The target is the small subunit of acetolactate synthase from Spirochaetia, possibly a single domain of it.

Target sequence: MKHILKILVNNHPGVMSHVSGLFTRRSYNIDSIAVGVTVNPEISSMVIVVKGDEATVDQVKRQLLKLPDVLEVEDLAYHDCVSRELVLLVVKLTETTRTEILSVCEVFEAKIADLTHSSLTIEYSGNSRKVNAIVEIMSKYGIEEIVRTGQIAIRYRSVGS

Starting binder sequence: MTVKEAGEKYVAELKDSGLFKKITIIKDDDEYFLMFLYDKKGKISQVVLFDEDGEIEILRKKN

Predicted complex (target, then binder):
Amino acid sequence: MKHILKILVNNHPGVMSHVSGLFTRRSYNIDSIAVGVTVNPEISSMVIVVKGDEATVDQVKRQLLKLPDVLEVEDLAYHDCVSRELVLLVVKLTETTRTEILSVCEVFEAKIADLTHSSLTIEYSGNSRKVNAIVEIMSKYGIEEIVRTGQIAIRYRSVGS
Amino acid sequence: MTVKEAGEKYVAELKDSGLFKKITIIKDDDEYFLMFLYDKKGKISQVVLFDEDGEIEILRKKN
Repeated sequence: MKHILKILVNNHPGVMSHVSGLFTRRSYNIDSIAVGVTVNPEISSMVIVVKGDEATVDQVKRQLLKLPDVLEVEDLAYHDCVSRELVLLVVKLTETTRTEILSVCEVFEAKIADLTHSSLTIEYSGNSRKVNAIVEIMSKYGIEEIVRTGQIAIRYRSVGS
Repeated sequence: MTVKEAGEKYVAELKDSGLFKKITIIKDDDEYFLMFLYDKKGKISQVVLFDEDGEIEILRKKN
């Protein structure tokens, strides 16, 4: 099962090493890490996607909270969230695949960022399900290069959502 | 019912509807089911996916 941990940290030198080192030392399975500064320039948010059971994730949360620069840890798997990942894909084009690839882009509402005679660069932003789907589809045509941000997520502010 | 079984059942229903010229299965495993739906002109008009939670997602650009 995947869990999404949102972690608020002080922007001190070495904080990334301390957090990642905890995951390395305990052999936790990390799918992705996304990091960015909050509206407070002294505080960053980290969104870490971890594979594990509830007991493993609870242990991760407890260990993170022991780190001096970790201010908050929230497991978003137990909350309704807005989640997104941005992906950039370079997809092979041939005369026989071009129209089908463009139709897929239209259905997903993906943006074309670059185009050559033999390649199409696609920008797509969506939830994990949709991003995985477009990556799977484009793998059929051939992916020359892929760069993903990893998932970011934030709780819904509405009650009962 | 597995994700694959749910997807296969949905494909059978779509074939019975006669609304689509062609249906292509892109992936069918225990984690999710993914398919193209081609309109009568032969163009991909929809992408359908099921995940392990049994949620269906239909992607299309409506007019």

All structures and binding effects described here are predictions from modelled interfaces, not measurements.

The first candidate mutates binder Leu59 to Ile and ranks higher than the starting design. On the binder's fourth strand, leucine lies against target Phe108 and Lys130. Isoleucine keeps both and also reaches Val107, while binder Lys61 gains a backbone hydrogen bond to that valine. Branching close to the backbone suits a strand and probably improves the fit to this nonpolar patch. The candidate becomes the template, the design on which further mutations are made.

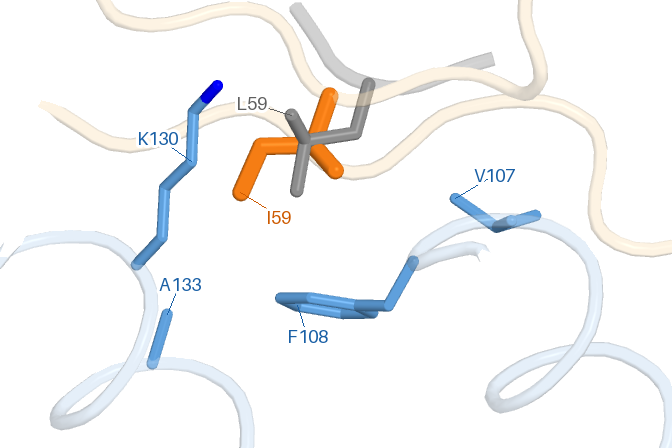
Leu59 to Ile, with the old side chain in gray, the new one in orange, and target Val107, Phe108, Lys130 and Ala133 in blue. These views use one predicted model apiece and draw its polar contacts as dashes; the text counts only contacts that most of the models share.

Ile26 to Val, Gln46 to His and Lys61 to Thr together come out far behind in the prediction. Val26 still meets target Lys140, and position 46 only grazes Val107 either way. The clearest change is in the loop at 61, where threonine gives up lysine's salt bridge to target Glu106, its contact with Glu109 and the backbone bond to Val107. Those losses may matter, but their effect is not isolated. The template stays.

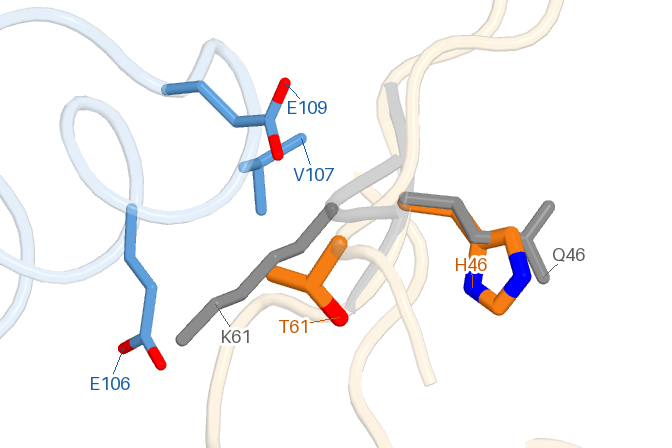
Lys61 to Thr and Gln46 to His, with target Glu106, Val107 and Glu109.

With Lys61 to Leu as its only mutation, the next candidate ranks far lower and is dropped. Leucine touches target Glu106 and Val107, but the salt bridge, the Glu109 contact and the backbone bond disappear. In this template, nonpolar contact seems a poor substitute for a positive charge beside acidic residues.

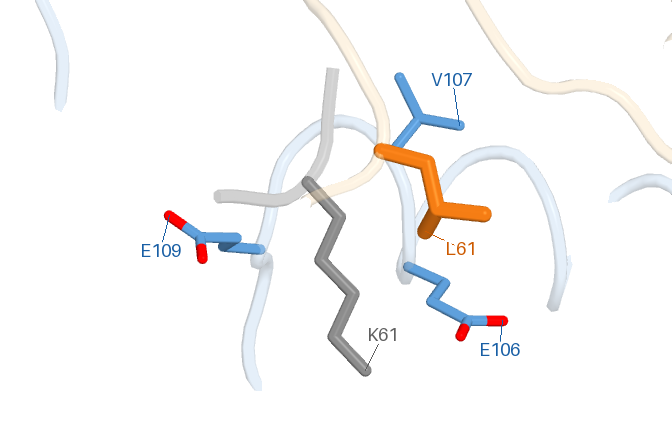
Lys61 to Leu, with target Glu106, Val107 and Glu109.

A candidate combining Val47 to Thr, Asp51 to Phe and Glu57 to Tyr ranks lower. Asp51 and Glu57 had formed salt bridges with target Arg129, and Glu57 also with Lys130. In their place, Phe51 spreads over that region and Tyr57 hydrogen-bonds to Lys130. The more polar Thr47, on the third strand, loses target Phe108 and Ile137, and the binder shifts. The added aromatic surface apparently fails to repay the lost charge pairs and nonpolar contacts, and the template is retained.

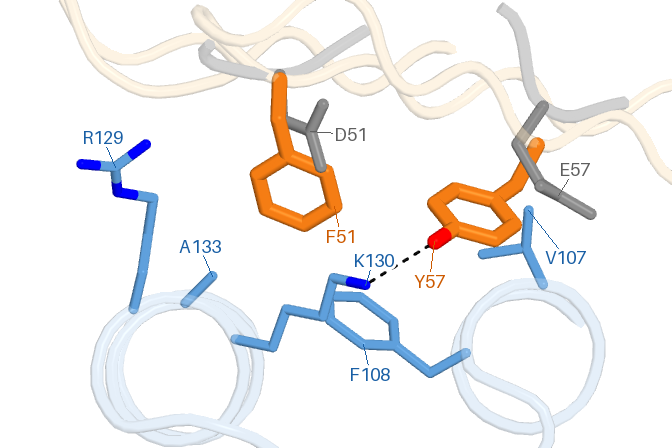
Asp51 to Phe and Glu57 to Tyr, with the old binder laid onto the new pose beside target Phe108, Arg129, Lys130 and Ala133.

Tyr32 to Ile, Phe36 to Arg and Ile59 to Phe leave the ranking about level. On the second strand, position 32 loses contacts that were already faint, while Arg36 trades target Val104 and Ile137 for a hydrogen bond to Tyr141. Phe59 keeps isoleucine's partners. Binder Ile26 and Leu34 gain contacts as Lys61 loses its backbone bond, so gains and losses may cancel. The mutations are not kept.

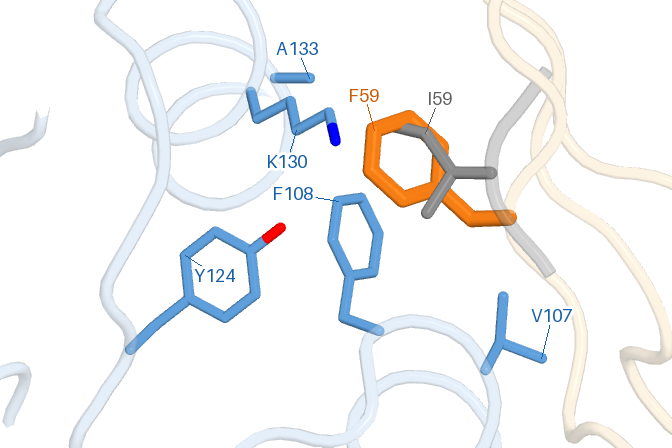
Ile59 to Phe, with target Val107, Phe108, Tyr124 and Lys130.

Mutating Lys43 to Asn, Ile59 to Met and Lys62 to Trp puts the design far behind the template, which stays. Met59 touches the same residues as isoleucine. However, Asn43 loses the loop's salt bridge to target Glu106, Trp62 only brushes Glu109, and the backbone bond from Lys61 goes. Removing lysines from this acidic edge is a plausible cause.

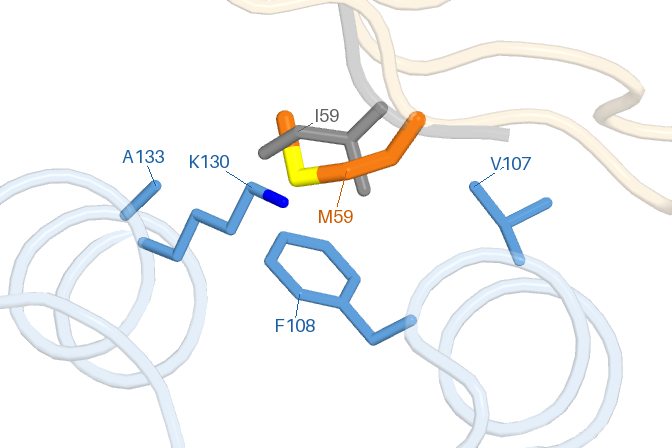
Ile59 to Met, with target Val107, Phe108, Lys130 and Ala133.

The candidate carrying Ile26 to Val, Leu49 to Phe and Ile59 to Leu comes out ahead in the prediction. On the third strand, Leu49 reached only target Arg129, whereas the larger ring also covers Lys130 and Ala133. Arginine and lysine have long hydrocarbon stems that can support such a ring. Val26 keeps target Lys140, while Leu59 gives up Val107 and binder Glu57 loses its salt bridge to Lys130. Phe49 is the likeliest contributor, though it is not tested alone. All three mutations enter the template.

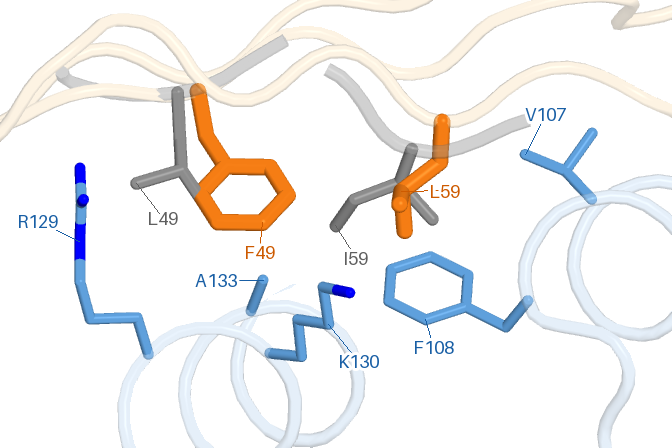
Ile59 to Leu and Leu49 to Phe, with target Val107, Phe108, Arg129, Lys130 and Ala133.

Met35 to Phe, Gln46 to His and Lys61 to Thr make no appreciable difference to the ranking and are set aside. Position 35 stays off the target and 46 remains marginal. In this template Lys61 touches target Glu106 without a salt bridge, so threonine has less to lose than before. Binder Lys43 also picks up a salt bridge to Glu106, which may compensate.

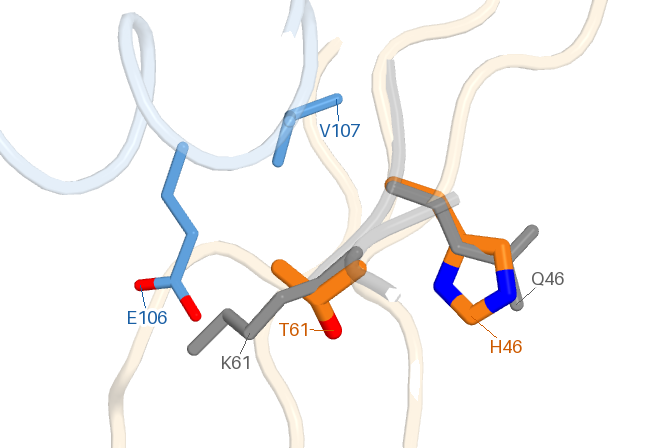
Lys61 to Thr and Gln46 to His, with target Glu106 and Val107.

Next come Lys27 to Gly, Ile44 to Gln and Ser45 to Thr, and the candidate ranks far lower. Glycine removes the first strand's salt bridge to target Glu136. Gln44 exchanges a loop contact with target Glu100 for a hydrogen bond to Ser103, and Thr45 makes no lasting contact. The binder shifts, and its Leu34 leaves target Ala133 and Glu136. The loss of anchors at both 27 and 44 could explain the movement. The template is unchanged.

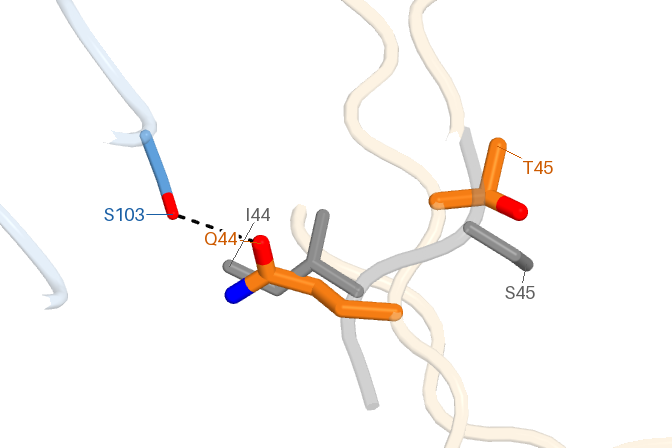
Ile44 to Gln and Ser45 to Thr near target Ser103, with the old binder laid onto the new pose.

Asp28 to Glu, Arg60 to Glu and Lys61 to Thr finish roughly even with the template, which is kept. Position 28 has no stable target contact, and 60 only skims Val107 with either charge. Thr61 rests against target Glu106 and Val107, and binder Lys43 again supplies a salt bridge to Glu106.

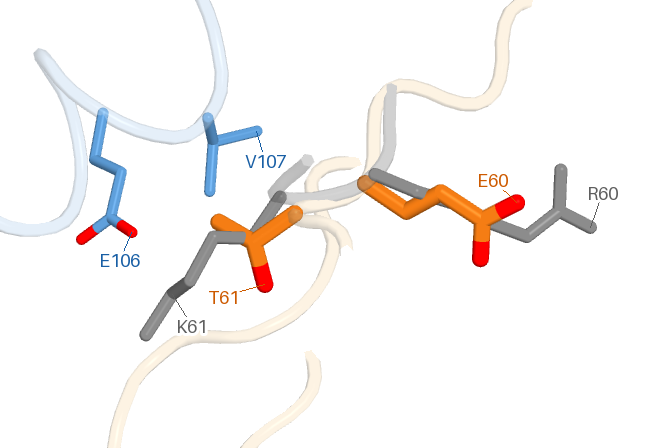
Lys61 to Thr and Arg60 to Glu, with target Glu106 and Val107.

The prediction places Glu8 to Lys, Phe36 to Asn and Phe50 to Leu behind the template. Position 8, in the binder's helix, is away from the interface, and Phe50 was only just touching target Arg129. The main direct change is that the small, polar Asn36 leaves target Val104 and scarcely reaches Ile137. Uncovering that nonpolar surface may be the cost, though the other mutations could affect the binder's fold. None is adopted.

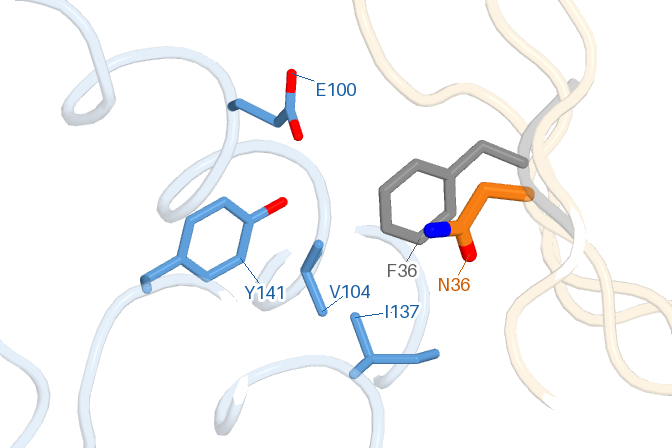
Phe36 to Asn, with target Glu100, Val104, Ile137 and Tyr141.

When Ile44 to Ser, Lys61 to Asn and Lys62 to Tyr are combined, the candidate ranks far lower and is discarded. Ser44 and Asn61 both hydrogen-bond to target Ser103, but Tyr62 loses Glu109. The binder moves, pulling its Leu34 off target Ala133 and Glu136 and its Val47 off Val107. The new polar bonds at the edge seem not to make up for disturbed packing in the center.

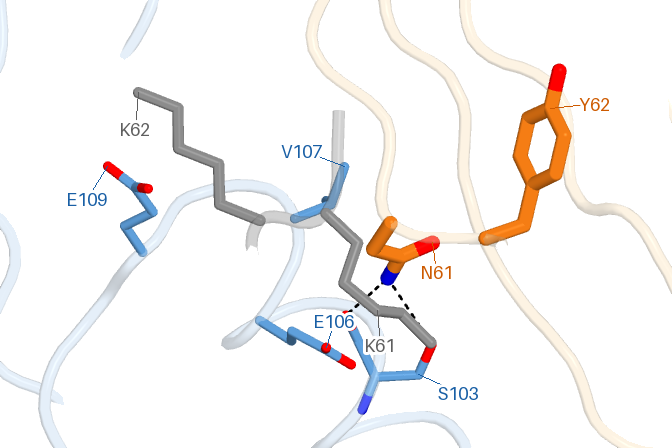
Lys61 to Asn and Lys62 to Tyr, with target Ser103, Glu106, Val107 and Glu109.

Val47 to Ile, Phe49 to Tyr and Lys61 to Gly also fall far behind, leaving the template in place. Ile47 adds target Val104 and Ile137 to its partners, Tyr49 keeps those of phenylalanine, and Gly61 loses Glu106. The contacts do not readily explain so large a drop. Crowding at 47, an awkwardly placed hydroxyl at 49 and a looser loop at 61 are all possible.

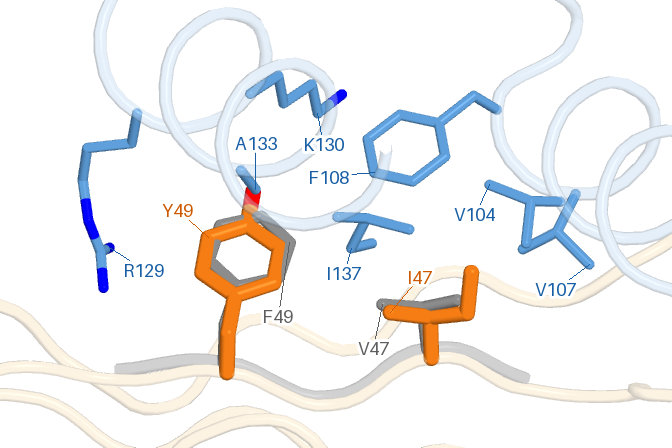
Val47 to Ile and Phe49 to Tyr, with target Val104, Val107, Phe108, Arg129, Lys130, Ala133 and Ile137.

A candidate with Leu19 to Asp, Asp28 to Glu and Phe36 to Leu ranks higher. Neither 19 nor 28 contacts the target steadily. Leu36 keeps target Ile137 but lets go of Val104, while binder Val26 gains Glu136 and Ile137, and binder Tyr38 settles against Glu100. A smaller side chain that is still nonpolar may let the sheet sit closer, although the more distant mutations could contribute. This becomes the template.

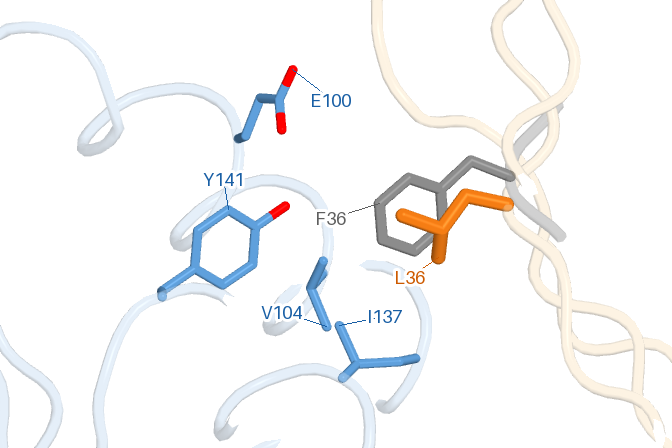
Phe36 to Leu, with target Glu100, Val104, Ile137 and Tyr141.

Lys27 to His, Leu36 to Glu and Glu55 to Tyr come out far behind in the prediction and are not retained. His27 replaces the salt bridge to target Glu136 with a hydrogen bond. Glu36 pairs with target Lys140 but brings a carboxylate against nonpolar Ile137, where shedding water is probably costly. In its loop, Tyr55 gains target Asn127 and Arg129, while binder Phe49 loses Lys130 and Ala133.

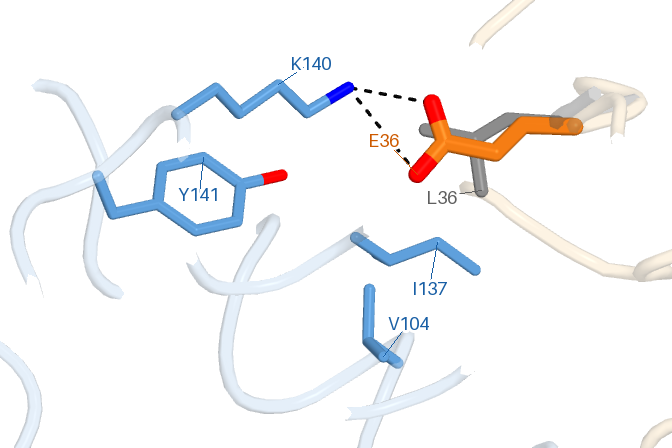
Leu36 to Glu, with target Val104, Ile137, Lys140 and Tyr141.

With Asp51 to Gly, Arg60 to Gln and Lys62 to Ile, the design ranks lower, so the template stands. Gly51 loses the salt bridge to target Arg129 and Ile62 the one to Glu109, while position 60 stays peripheral. Binder Glu57 regains its pairing with target Lys130, but this apparently does not cover the losses.

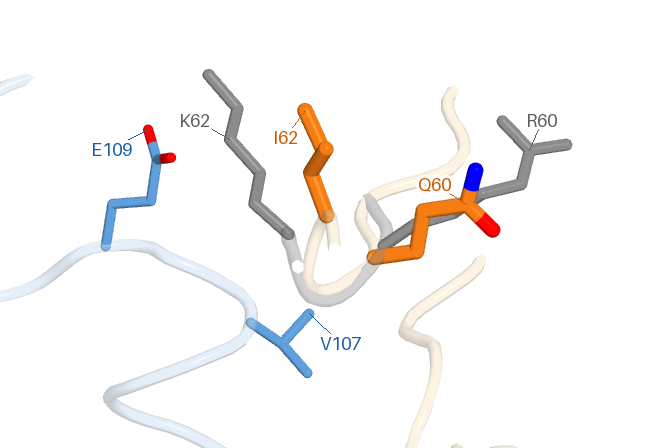
Lys62 to Ile and Arg60 to Gln, with target Val107 and Glu109.

Glu52 to Asp alone leaves the ranking essentially unchanged and is not carried forward. This loop position keeps its charge and has no steady target contact at either length.

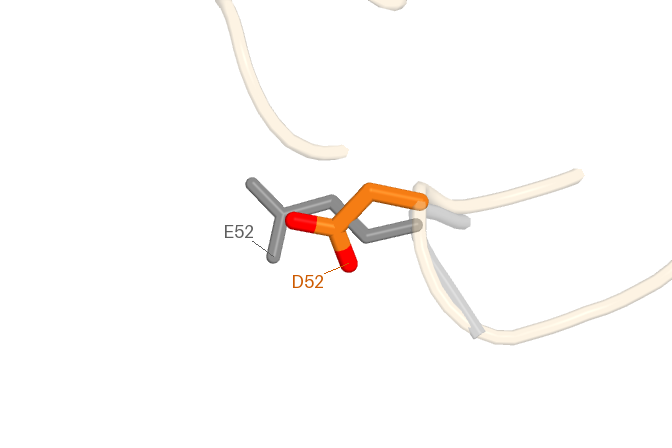
Glu52 to Asp, with no target residue close enough to be drawn.

Lys27 to His on its own ranks lower, and the template holds. Histidine still touches target Glu136 and hydrogen-bonds to it, but the salt bridge is gone. Since histidine is shorter and mostly neutral, the result suggests that this site prefers a full positive charge on a long side chain.

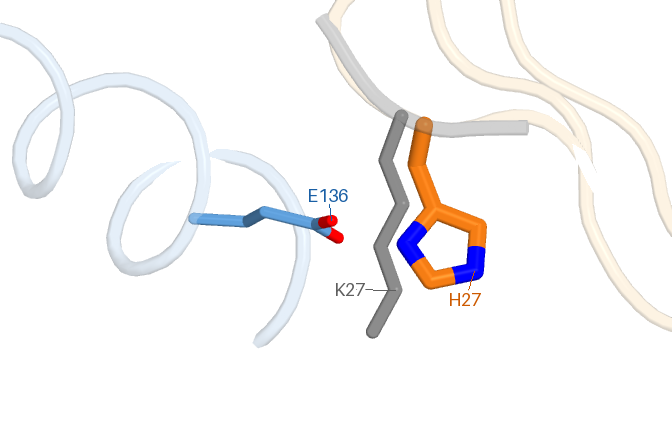
Lys27 to His, with target Glu136.

The best design is therefore the template carrying Leu19 to Asp, Ile26 to Val, Asp28 to Glu, Phe36 to Leu and Leu49 to Phe, with position 59 back at its original leucine. It ranks far higher than the start, and its interface is predicted with confidence.

Final binder sequence: MTVKEAGEKYVAELKDSGDFKKITIVKEDDEYFLMLLYDKKGKISQVVFFDEDGEIEILRKKN

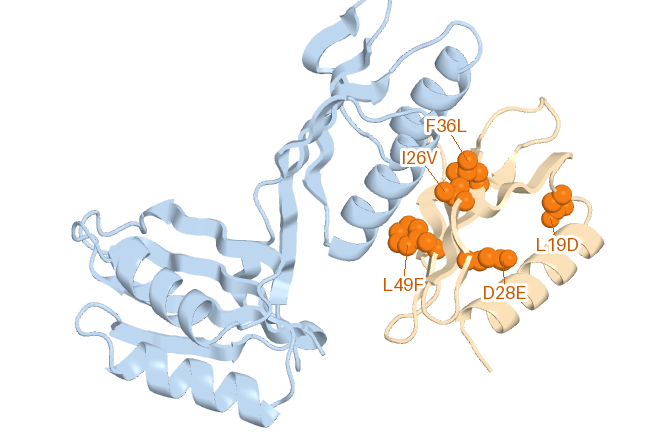
The final complex, with the target in pale blue, the binder in pale orange and the side chains that differ from the start as orange spheres.

The predictions favor a binder sheet that lays nonpolar side chains across the target's helices. Binder Val26, Leu34, Leu36 and Val47 surround target Ile137, and Val47 also meets Val107 and Phe108. Position 59 covers Phe108 with leucine, or with isoleucine, which comes out ahead in the one direct comparison. Binder Phe49 spans target Arg129, Lys130 and Ala133, while Tyr38 and Ile44 hold Glu100.

Around this center, the predictions favor complementary charges: binder Lys27 for target Glu136, Asp51 for Arg129, and Lys61 and Lys62 for Glu106 and Glu109. The case for Lys27 is direct, whereas the need for Lys61 depends on context, since threonine is tolerated where binder Lys43 takes up Glu106. They generally disfavor removing these charge pairs or trading nonpolar contacts at 36, 44 and 47 for small polar or acidic groups, although most of that evidence comes from combined mutations.